# Designing a minibinder for a bacterial MmcQ/YjbR family protein

The target is a bacterial MmcQ/YjbR family DNA-binding protein.

Target sequence: MTPAAFRKLALSHHETEERQHMNHPDFRVAGKIFATLGYPDKTRGMVKLSPEDQHYFSKDYPDIFIPVKGAWGRRGATSVQLKAAKKEVLAKAIAAAWRNVAPRRLVQPKNST

Starting binder: SEEREKRLESLKIRLENSMWIFYFGTLSLRRKIMEGKISEEKARERLDELAKIFDKIVELIEQIREAQ

The predicted pose of the binder on its target:
């Protein structure tokens, strides 16, 4: 997948907007960053997963989802190898990051089942 | 008050965003230096940008303390 495809998937979520910092796009739900592009370089994206989701994505797709080193990585920040990521897998990871960061009102619809 | 709670929430979000940006900006700069992909002049510019982000983090912490 391309950076443009990552961007499109990130922006498909409710109350999601794009900002920039230091010339790198970031994607925010209700003002809080859940994904970025261009870290550490233009071949990568990043998703702010829960530690539980990070474990399953990095286990099932270790060539795509690589935990970041350090404190943020231990809290779920995960590097995404864009060229290796297929649309379905990338969409699932971005949705998981969005759910992890989004306010409860957006994640927990009443009577969803 | 509802206004105070909204301000505190906004400040805390901006603080976490600034901490995220600072951390990954630092890692990106470190990698560029190690790979020889950045001039000394541009590396100094990036360090100045990071210092400004850190000053903002300090200001946000102070504003949170004052709003509580």
């Amino acid at each position: 997948m391309t950076p443009a495809a990552f961007r499109k998937l990130a922006l498909s979520h409710h109350e999601t907007e794009e900002r920039q910092h230091m010339n790198h796009p970031d994607f925010r739900v209700a003002g809080k960053i859940f994904a970025t592009l261009g870290y550490p370089d233009k071949t990568r994206g990043m998703v702010k997963l829960s530690p539980e989701d990070q474990h399953y994505f990095s286990k099932d797709y270790p060539d795509i989802f690589i935990p970041v080193k350090g404190a943020w990585g231990r809290r779920g920040a995960t590097s995404v190898q864009l060229k290796a990521a297929k649309k379905e897998v990338l969409a699932k990871a971005i949705a998981a990051a969005w759910r992890n960061v989004a306010p409860r009102r957006l994640v927990q619809p009443k009577n969803s089942t | 008050s509802e206004e105070r709670e909204k301000r505190l929430e906004s400040l805390k979000i901006r603080l976490e965003n600034s901490m995220w940006i600072f951390y990954f900006g630092t890692l990106s700069l470190r990698r560029k230096i190690m790979e020889g992909k950045i001039s000394e002049e541009k590396a100094r510019e990036r360090l100045d940008e990071l210092a400004k982000i850190f000053d903002k983090i300090v200001e946000l912490i102070e504003q949170i303390r004052e709003a509580q």

Every structure and outcome below is a model's prediction, with no experimental measurement behind it.

## 1. E16K/W20Y

In the starting binder, the first baseline, E16 on helix 1 forms salt bridges with target K32 and K48. Nearby, W20 lies against target I33, T36, M46, K48, W72 and A77. What does E16K/W20Y do?

The design scores below the baseline and is dropped. Y20 keeps most of those contacts and hydrogen-bonds to target T36, but K16 loses both bridges. Bringing a positive charge toward the target's lysines is a likely cost, though the swaps are not separated.

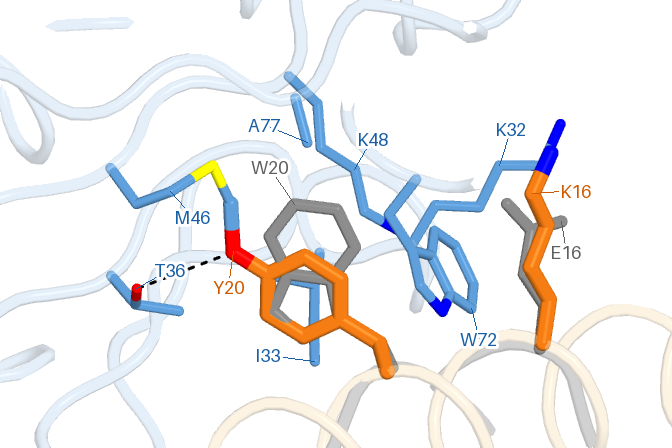
E16K/W20Y near target K32, T36, K48 and W72, with old side chains in gray, new ones in orange and target residues in blue. Each close-up shows one of several predicted models, with close polar atoms joined by dashes; the text follows the consensus of the predictions, so the two can differ.

## 2. I13S/R31P

On helix 1, I13 rests on target K32, while R31 touches target P40 and pairs with D41. How does I13S/R31P fare?

The modelled interaction gets weaker, so the baseline stays. S13 still meets target K32, but P31 has no lasting contact. Binder E16 also loses target K32 and W72, and binder F24 leaves W72. Proline may disturb the helix, and serine offers less nonpolar surface.

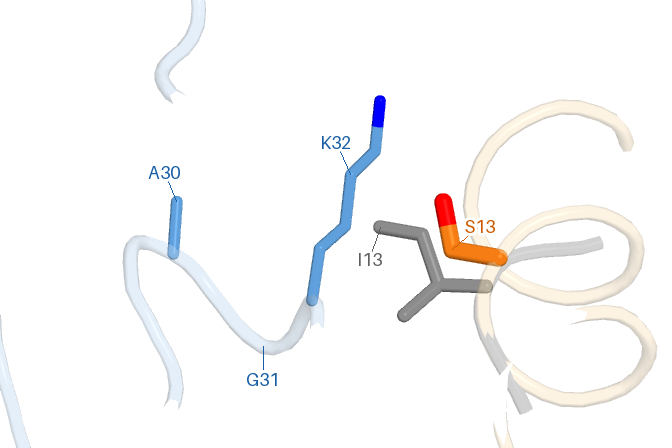
I13S beside target A30, G31 and K32.

## 3. Y23F/E49I

Binder Y23 touches target W72 and hydrogen-bonds to the K69 backbone. On helix 2, E49 lies against target M22. Does Y23F/E49I change the prediction?

It scores about level and is not kept. F23 loses the hydrogen bond, but both new residues keep their packing, and binder M19 now reaches target W72. The bond seems dispensable here, or its loss is offset.

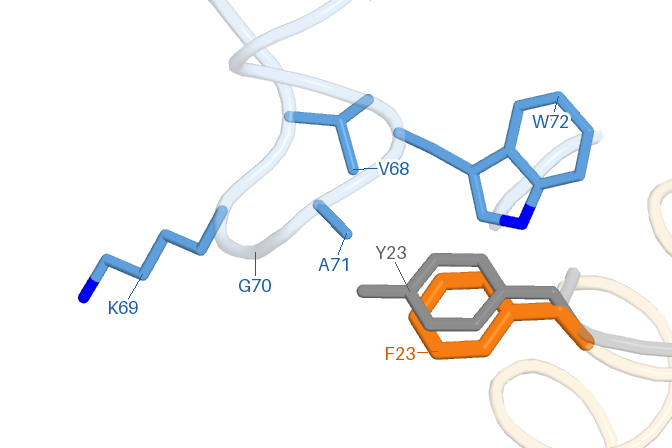
Y23F beside target K69 and W72.

## 4. I13N/Y23F

What if Y23F, which removes the bond to target K69, comes with I13N, replacing the isoleucine against target K32?

This is a predicted loss, and the baseline stands. N13 still touches target K32, while binder F23 and M19 meet target W72. Since Y23F is tolerated in design 3, suspicion falls on I13N. Isoleucine may better suit the hydrocarbon stem of the target's lysine.

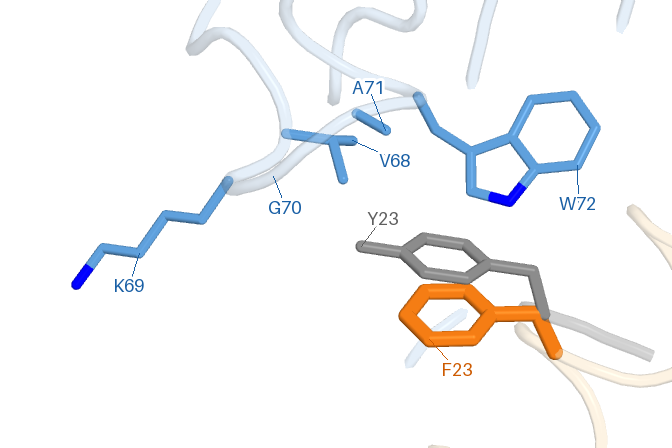
Y23F along the target stretch from V68 to W72.

## 5. E16Q/I21Q

Binder E16 pairs with target K32 and K48, and binder I21 nestles against target H21 and I33. What follows from E16Q/I21Q?

By the model, the design is less likely to bind, and it is set aside. Q16 retains target W72 but forms no salt bridges. Q21 gives up target I33 and hydrogen-bonds to D26, which apparently cannot make up for the lost charge pairing and nonpolar contact.

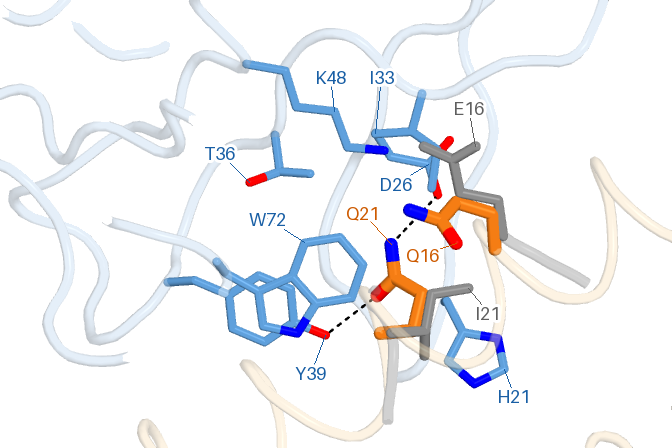
E16Q/I21Q among target H21, D26, I33, K48 and W72.

## 6. N17D/T26S

Binder N17 hydrogen-bonds to the target backbone at G31 and I33, whereas binder T26 has no regular partner on the target. How does N17D/T26S compare?

The pair is predicted to destabilize the complex and is discarded. D17 gains a salt bridge to target K48 but loses both backbone bonds, and binder E16 and W20 shed some contacts. Aspartate lacks asparagine's hydrogen-bond donor, which plausibly explains the result.

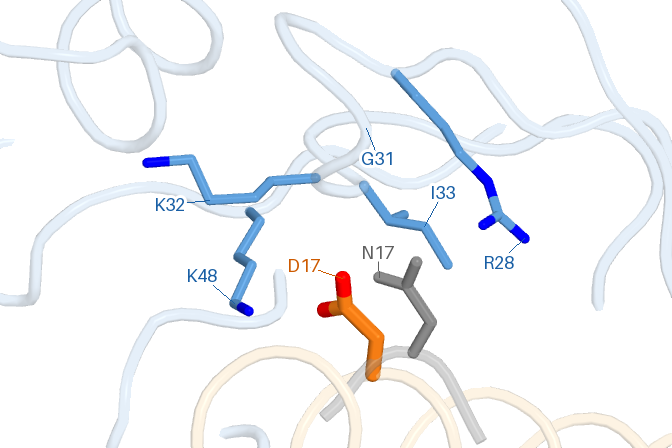
N17D near target G31, I33 and K48.

## 7. I21F/L50F

Binder I21 touches target H21 and I33, and L50 on helix 2 touches target M22. What happens with the aromatic rings of I21F/L50F?

The design scores below the baseline, which remains in place. Both rings keep the old partners, but binder E16 loses its bridge to target K32, and binder N17 its bond to target I33. The extra bulk may nudge helix 1 out of position.

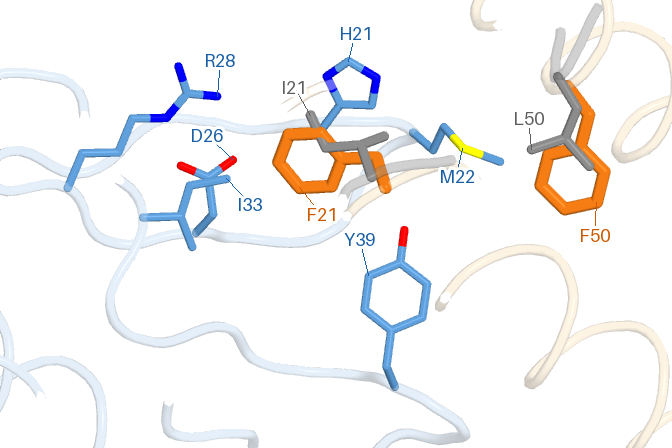
I21F/L50F with target H21, M22 and I33.

## 8. F24L/R31Q/K37S

Binder F24 contacts target Y39, M46, V68 and W72, and binder R31 bridges to target D41. K37, in the binder's loop, makes no consistent contact. Where does F24L/R31Q/K37S land?

The prediction hardly moves, and the swaps are not adopted. L24 sits against target T36, Y39 and M46, while Q31 touches target P40 without the salt bridge. Neither the ring nor that bridge appears essential.

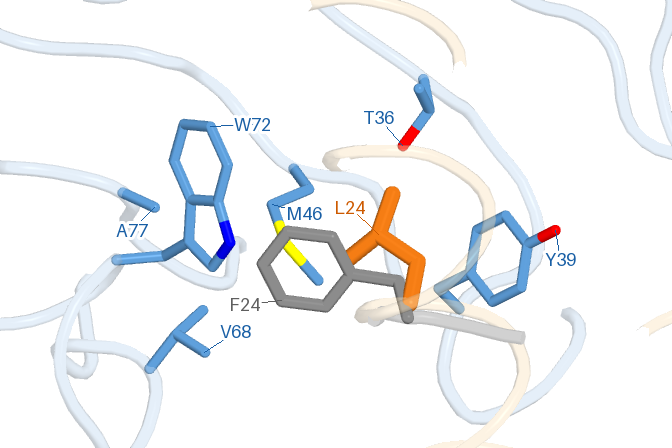
F24L among target T36, Y39, M46, V68 and W72.

## 9. R46K/L50N

On helix 2, R46 and L50 both lean on target M22. What is the effect of R46K/L50N?

The modelled interaction is about as strong as before, so the baseline holds. Both new residues touch target M22, and K46 adds a hydrogen bond to its backbone. This loop of the target seems to accept varied neighbors.

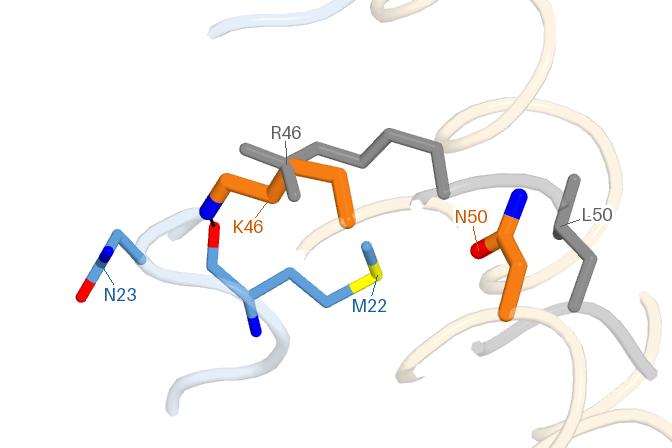
R46K/L50N beside target M22 and N23.

## 10. N17S/E49N

Binder N17 bonds to the backbone of target G31 and I33, and binder E49 meets target M22. How do the shorter side chains of N17S/E49N do?

They bring a large predicted loss and are dropped. S17 keeps the bond to target G31 but loses I33 entirely, N49 only grazes target M22, and binder E16 loses its bridge to target K32. Position 49 tolerates isoleucine in design 3, so serine's short reach is the likelier cause.

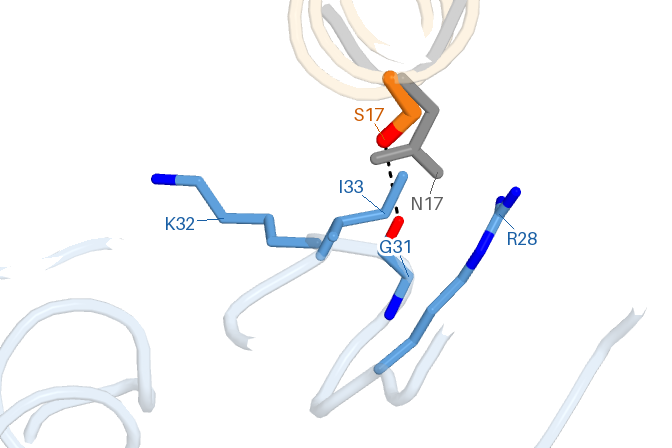
N17S next to target G31, K32 and I33.

## 11. R31Q/E49K

Binder R31 pairs with target D41, and binder E49 rests on target M22. Do the charge changes in R31Q/E49K matter?

The design is about as likely to bind, by the model, and the baseline is unchanged. Q31 touches target P40 and K49 touches target M22. The salt bridge again looks optional, suggesting that its loss alone does not explain design 2.

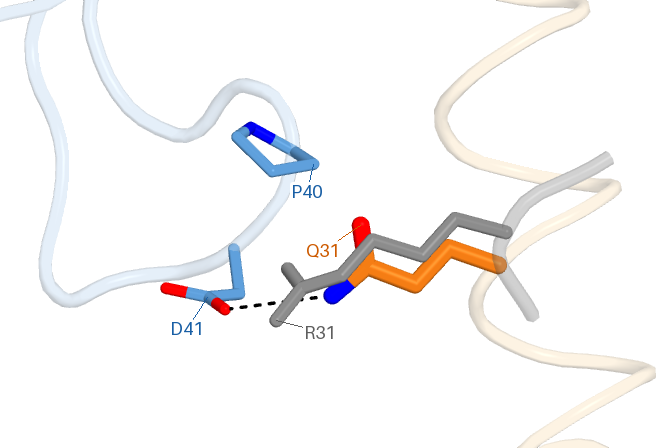
R31Q beside target P40 and D41.

## 12. W20L/S28E

Binder W20 spans target I33, T36, M46, K48, W72 and A77, while binder S28 touches target Y39. What comes of W20L/S28E?

The pair is predicted to stabilize the complex, and this design becomes the baseline. L20 keeps only target M46, K48 and W72. E28 retains target Y39 and reaches H24 with a hydrogen bond. That bond may help, or leucine may fit more easily, but neither swap is tested alone.

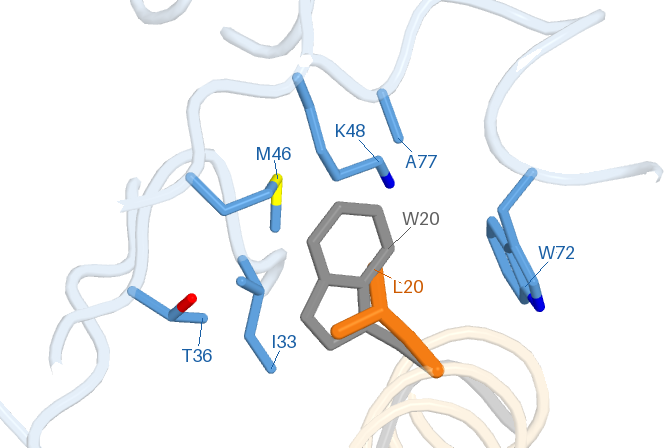
W20L among target I33, M46, K48 and W72.

## 13. E16R/N17Q/E28V

Binder E16 pairs with target K32 and K48, binder N17 bonds to the target backbone, and binder E28 bonds to target H24. How does the model respond to E16R/N17Q/E28V?

The design scores far below the baseline and is rejected. The model cannot place it reliably, so no contacts explain the result. Changing these polar anchors together, including a charge reversal near the target's lysines, may leave too little to orient the helix.

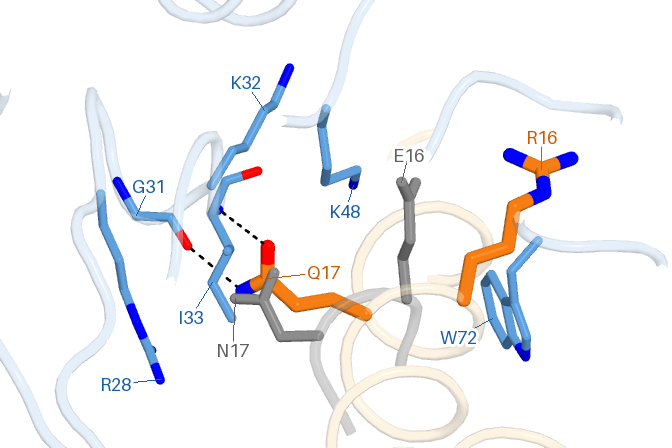
E16R/N17Q with target G31, K32, I33 and K48.

## 14. I21L/F24L

Binder I21 meets target H21 and I33, and binder F24 now lies on target Y39, M46 and V68. What does I21L/F24L bring?

The modelled interaction gets stronger, and both swaps carry forward. L21 keeps the same partners, while L24 retains only target Y39. Elsewhere, binder L20 gains target I33, and binder Y23 settles against target V68 and K69, so the helix may seat better. Design 8 includes F24L without a gain, which suggests that any benefit from it depends on its neighbors.

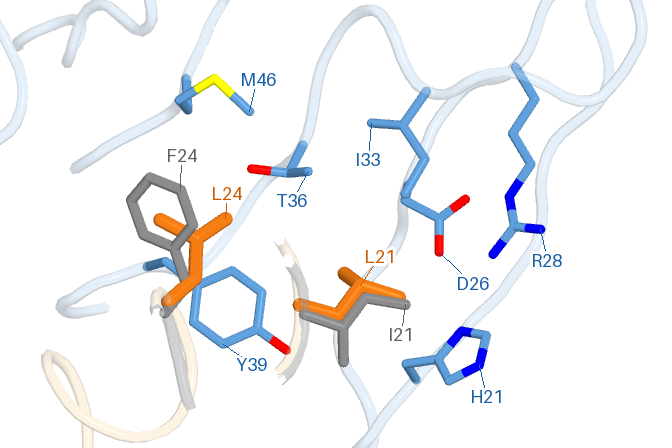
I21L/F24L near target H21, I33, Y39 and M46.

## 15. F22H/Y23H/G25M

Binder Y23 lies along target V68, K69 and W72, bonding to the K69 backbone. Binder G25 just brushes target Y39, and binder F22 has no persistent contact. How does F22H/Y23H/G25M turn out?

It gives a predicted gain and becomes the baseline. H23 keeps the backbone bond and target W72, M25 reaches target H21 and Y39, and H22 stays unengaged. Binder L24 and L27 gain target V68 and K69, respectively, although binder E16 loses its bridge to target K32. A closer fit along the target's V68–K69 loop may contribute, but no single swap can be credited.

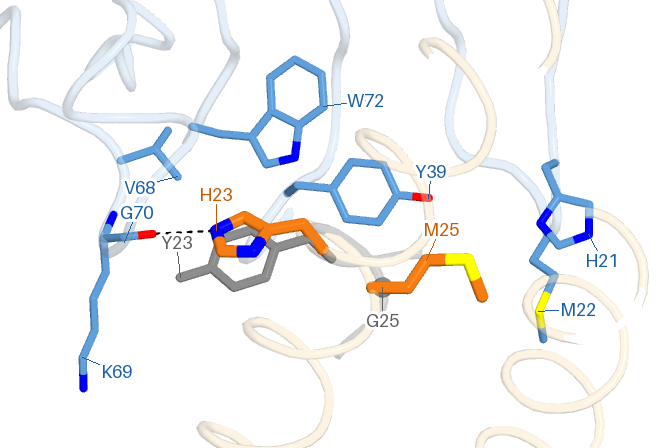
Y23H/G25M with target H21, Y39, K69 and W72.

## 16. M19S/L21I

Binder M19 skims target W72, and binder L21 rests on target I33. Does M19S/L21I shift the balance?

It scores roughly even with the baseline and is not retained. S19 hydrogen-bonds to target W72 and I21 regains target H21, while binder R31 loses its bridge to target D41 and binder I53 leaves target H21. These changes may cancel, and either leucine or isoleucine seems to suit position 21.

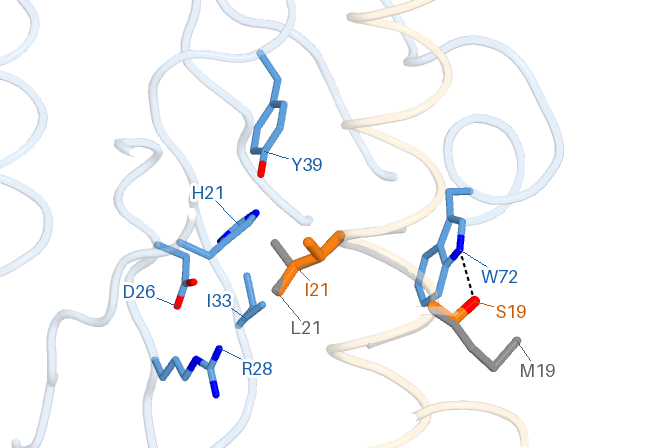
M19S/L21I near target H21, I33 and W72.

## 17. E16D/M25G

Binder E16 pairs with target K48 and touches W72, while binder M25 lies against target H21 and Y39. What results from trimming both with E16D/M25G?

There is no clear predicted gain or loss, so the baseline stays. D16 preserves both contacts. G25 scarcely reaches target Y39, but binder L21 picks up target H21, and binder L50 and I53 meet target M22. Charge seems to matter more than length at position 16, and repacking may compensate for the missing methionine.

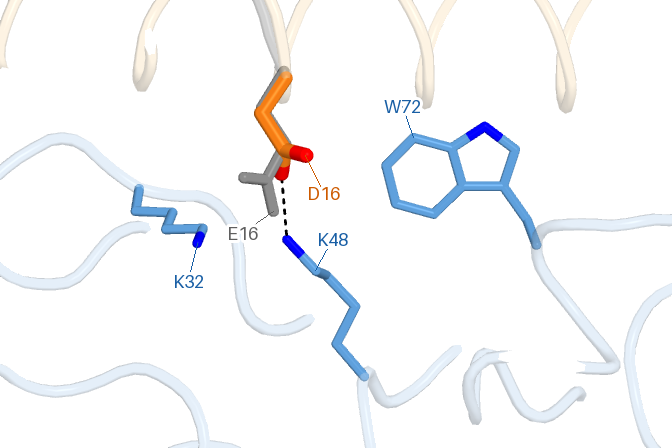
E16D beside target K32, K48 and W72.

## What this target wants from a binder

The best is design 15, which scores far above the start and has a confidently predicted interface. It carries W20L/I21L/F22H/Y23H/F24L/G25M/S28E.

Final binder: SEEREKRLESLKIRLENSMLLHHLMTLELRRKIMEGKISEEKARERLDELAKIFDKIVELIEQIREAQ

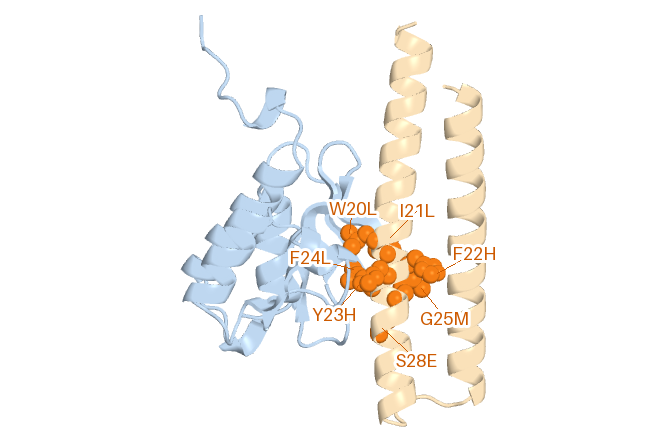
The whole final complex, with the target in pale blue, the binder in pale orange and side chains that differ from the start as orange spheres.

The predictions favor an interface carried by helix 1, though each preference is inferred from swaps made in groups. At one end, they favor isoleucine at binder position 13 against target K32, an acidic residue at 16 for target K48, and asparagine at 17 for the backbone of target G31 and I33.

In the middle, they favor medium-sized aliphatic side chains at binder positions 20, 21 and 24, covering target I33, W72, Y39 and V68. The best design also has histidine at 23, bonded to the target K69 backbone, and glutamate at 28, bonded to target H24. Binder positions 25 and 31 and the helix 2 residues facing target M22 appear more permissive.

The swaps to avoid, because they accompany predicted losses, are small polar residues at binder position 13, a neutral or positive residue at 16, replacements for N17, glutamine or phenylalanine at 21, and proline at 31 within the helix.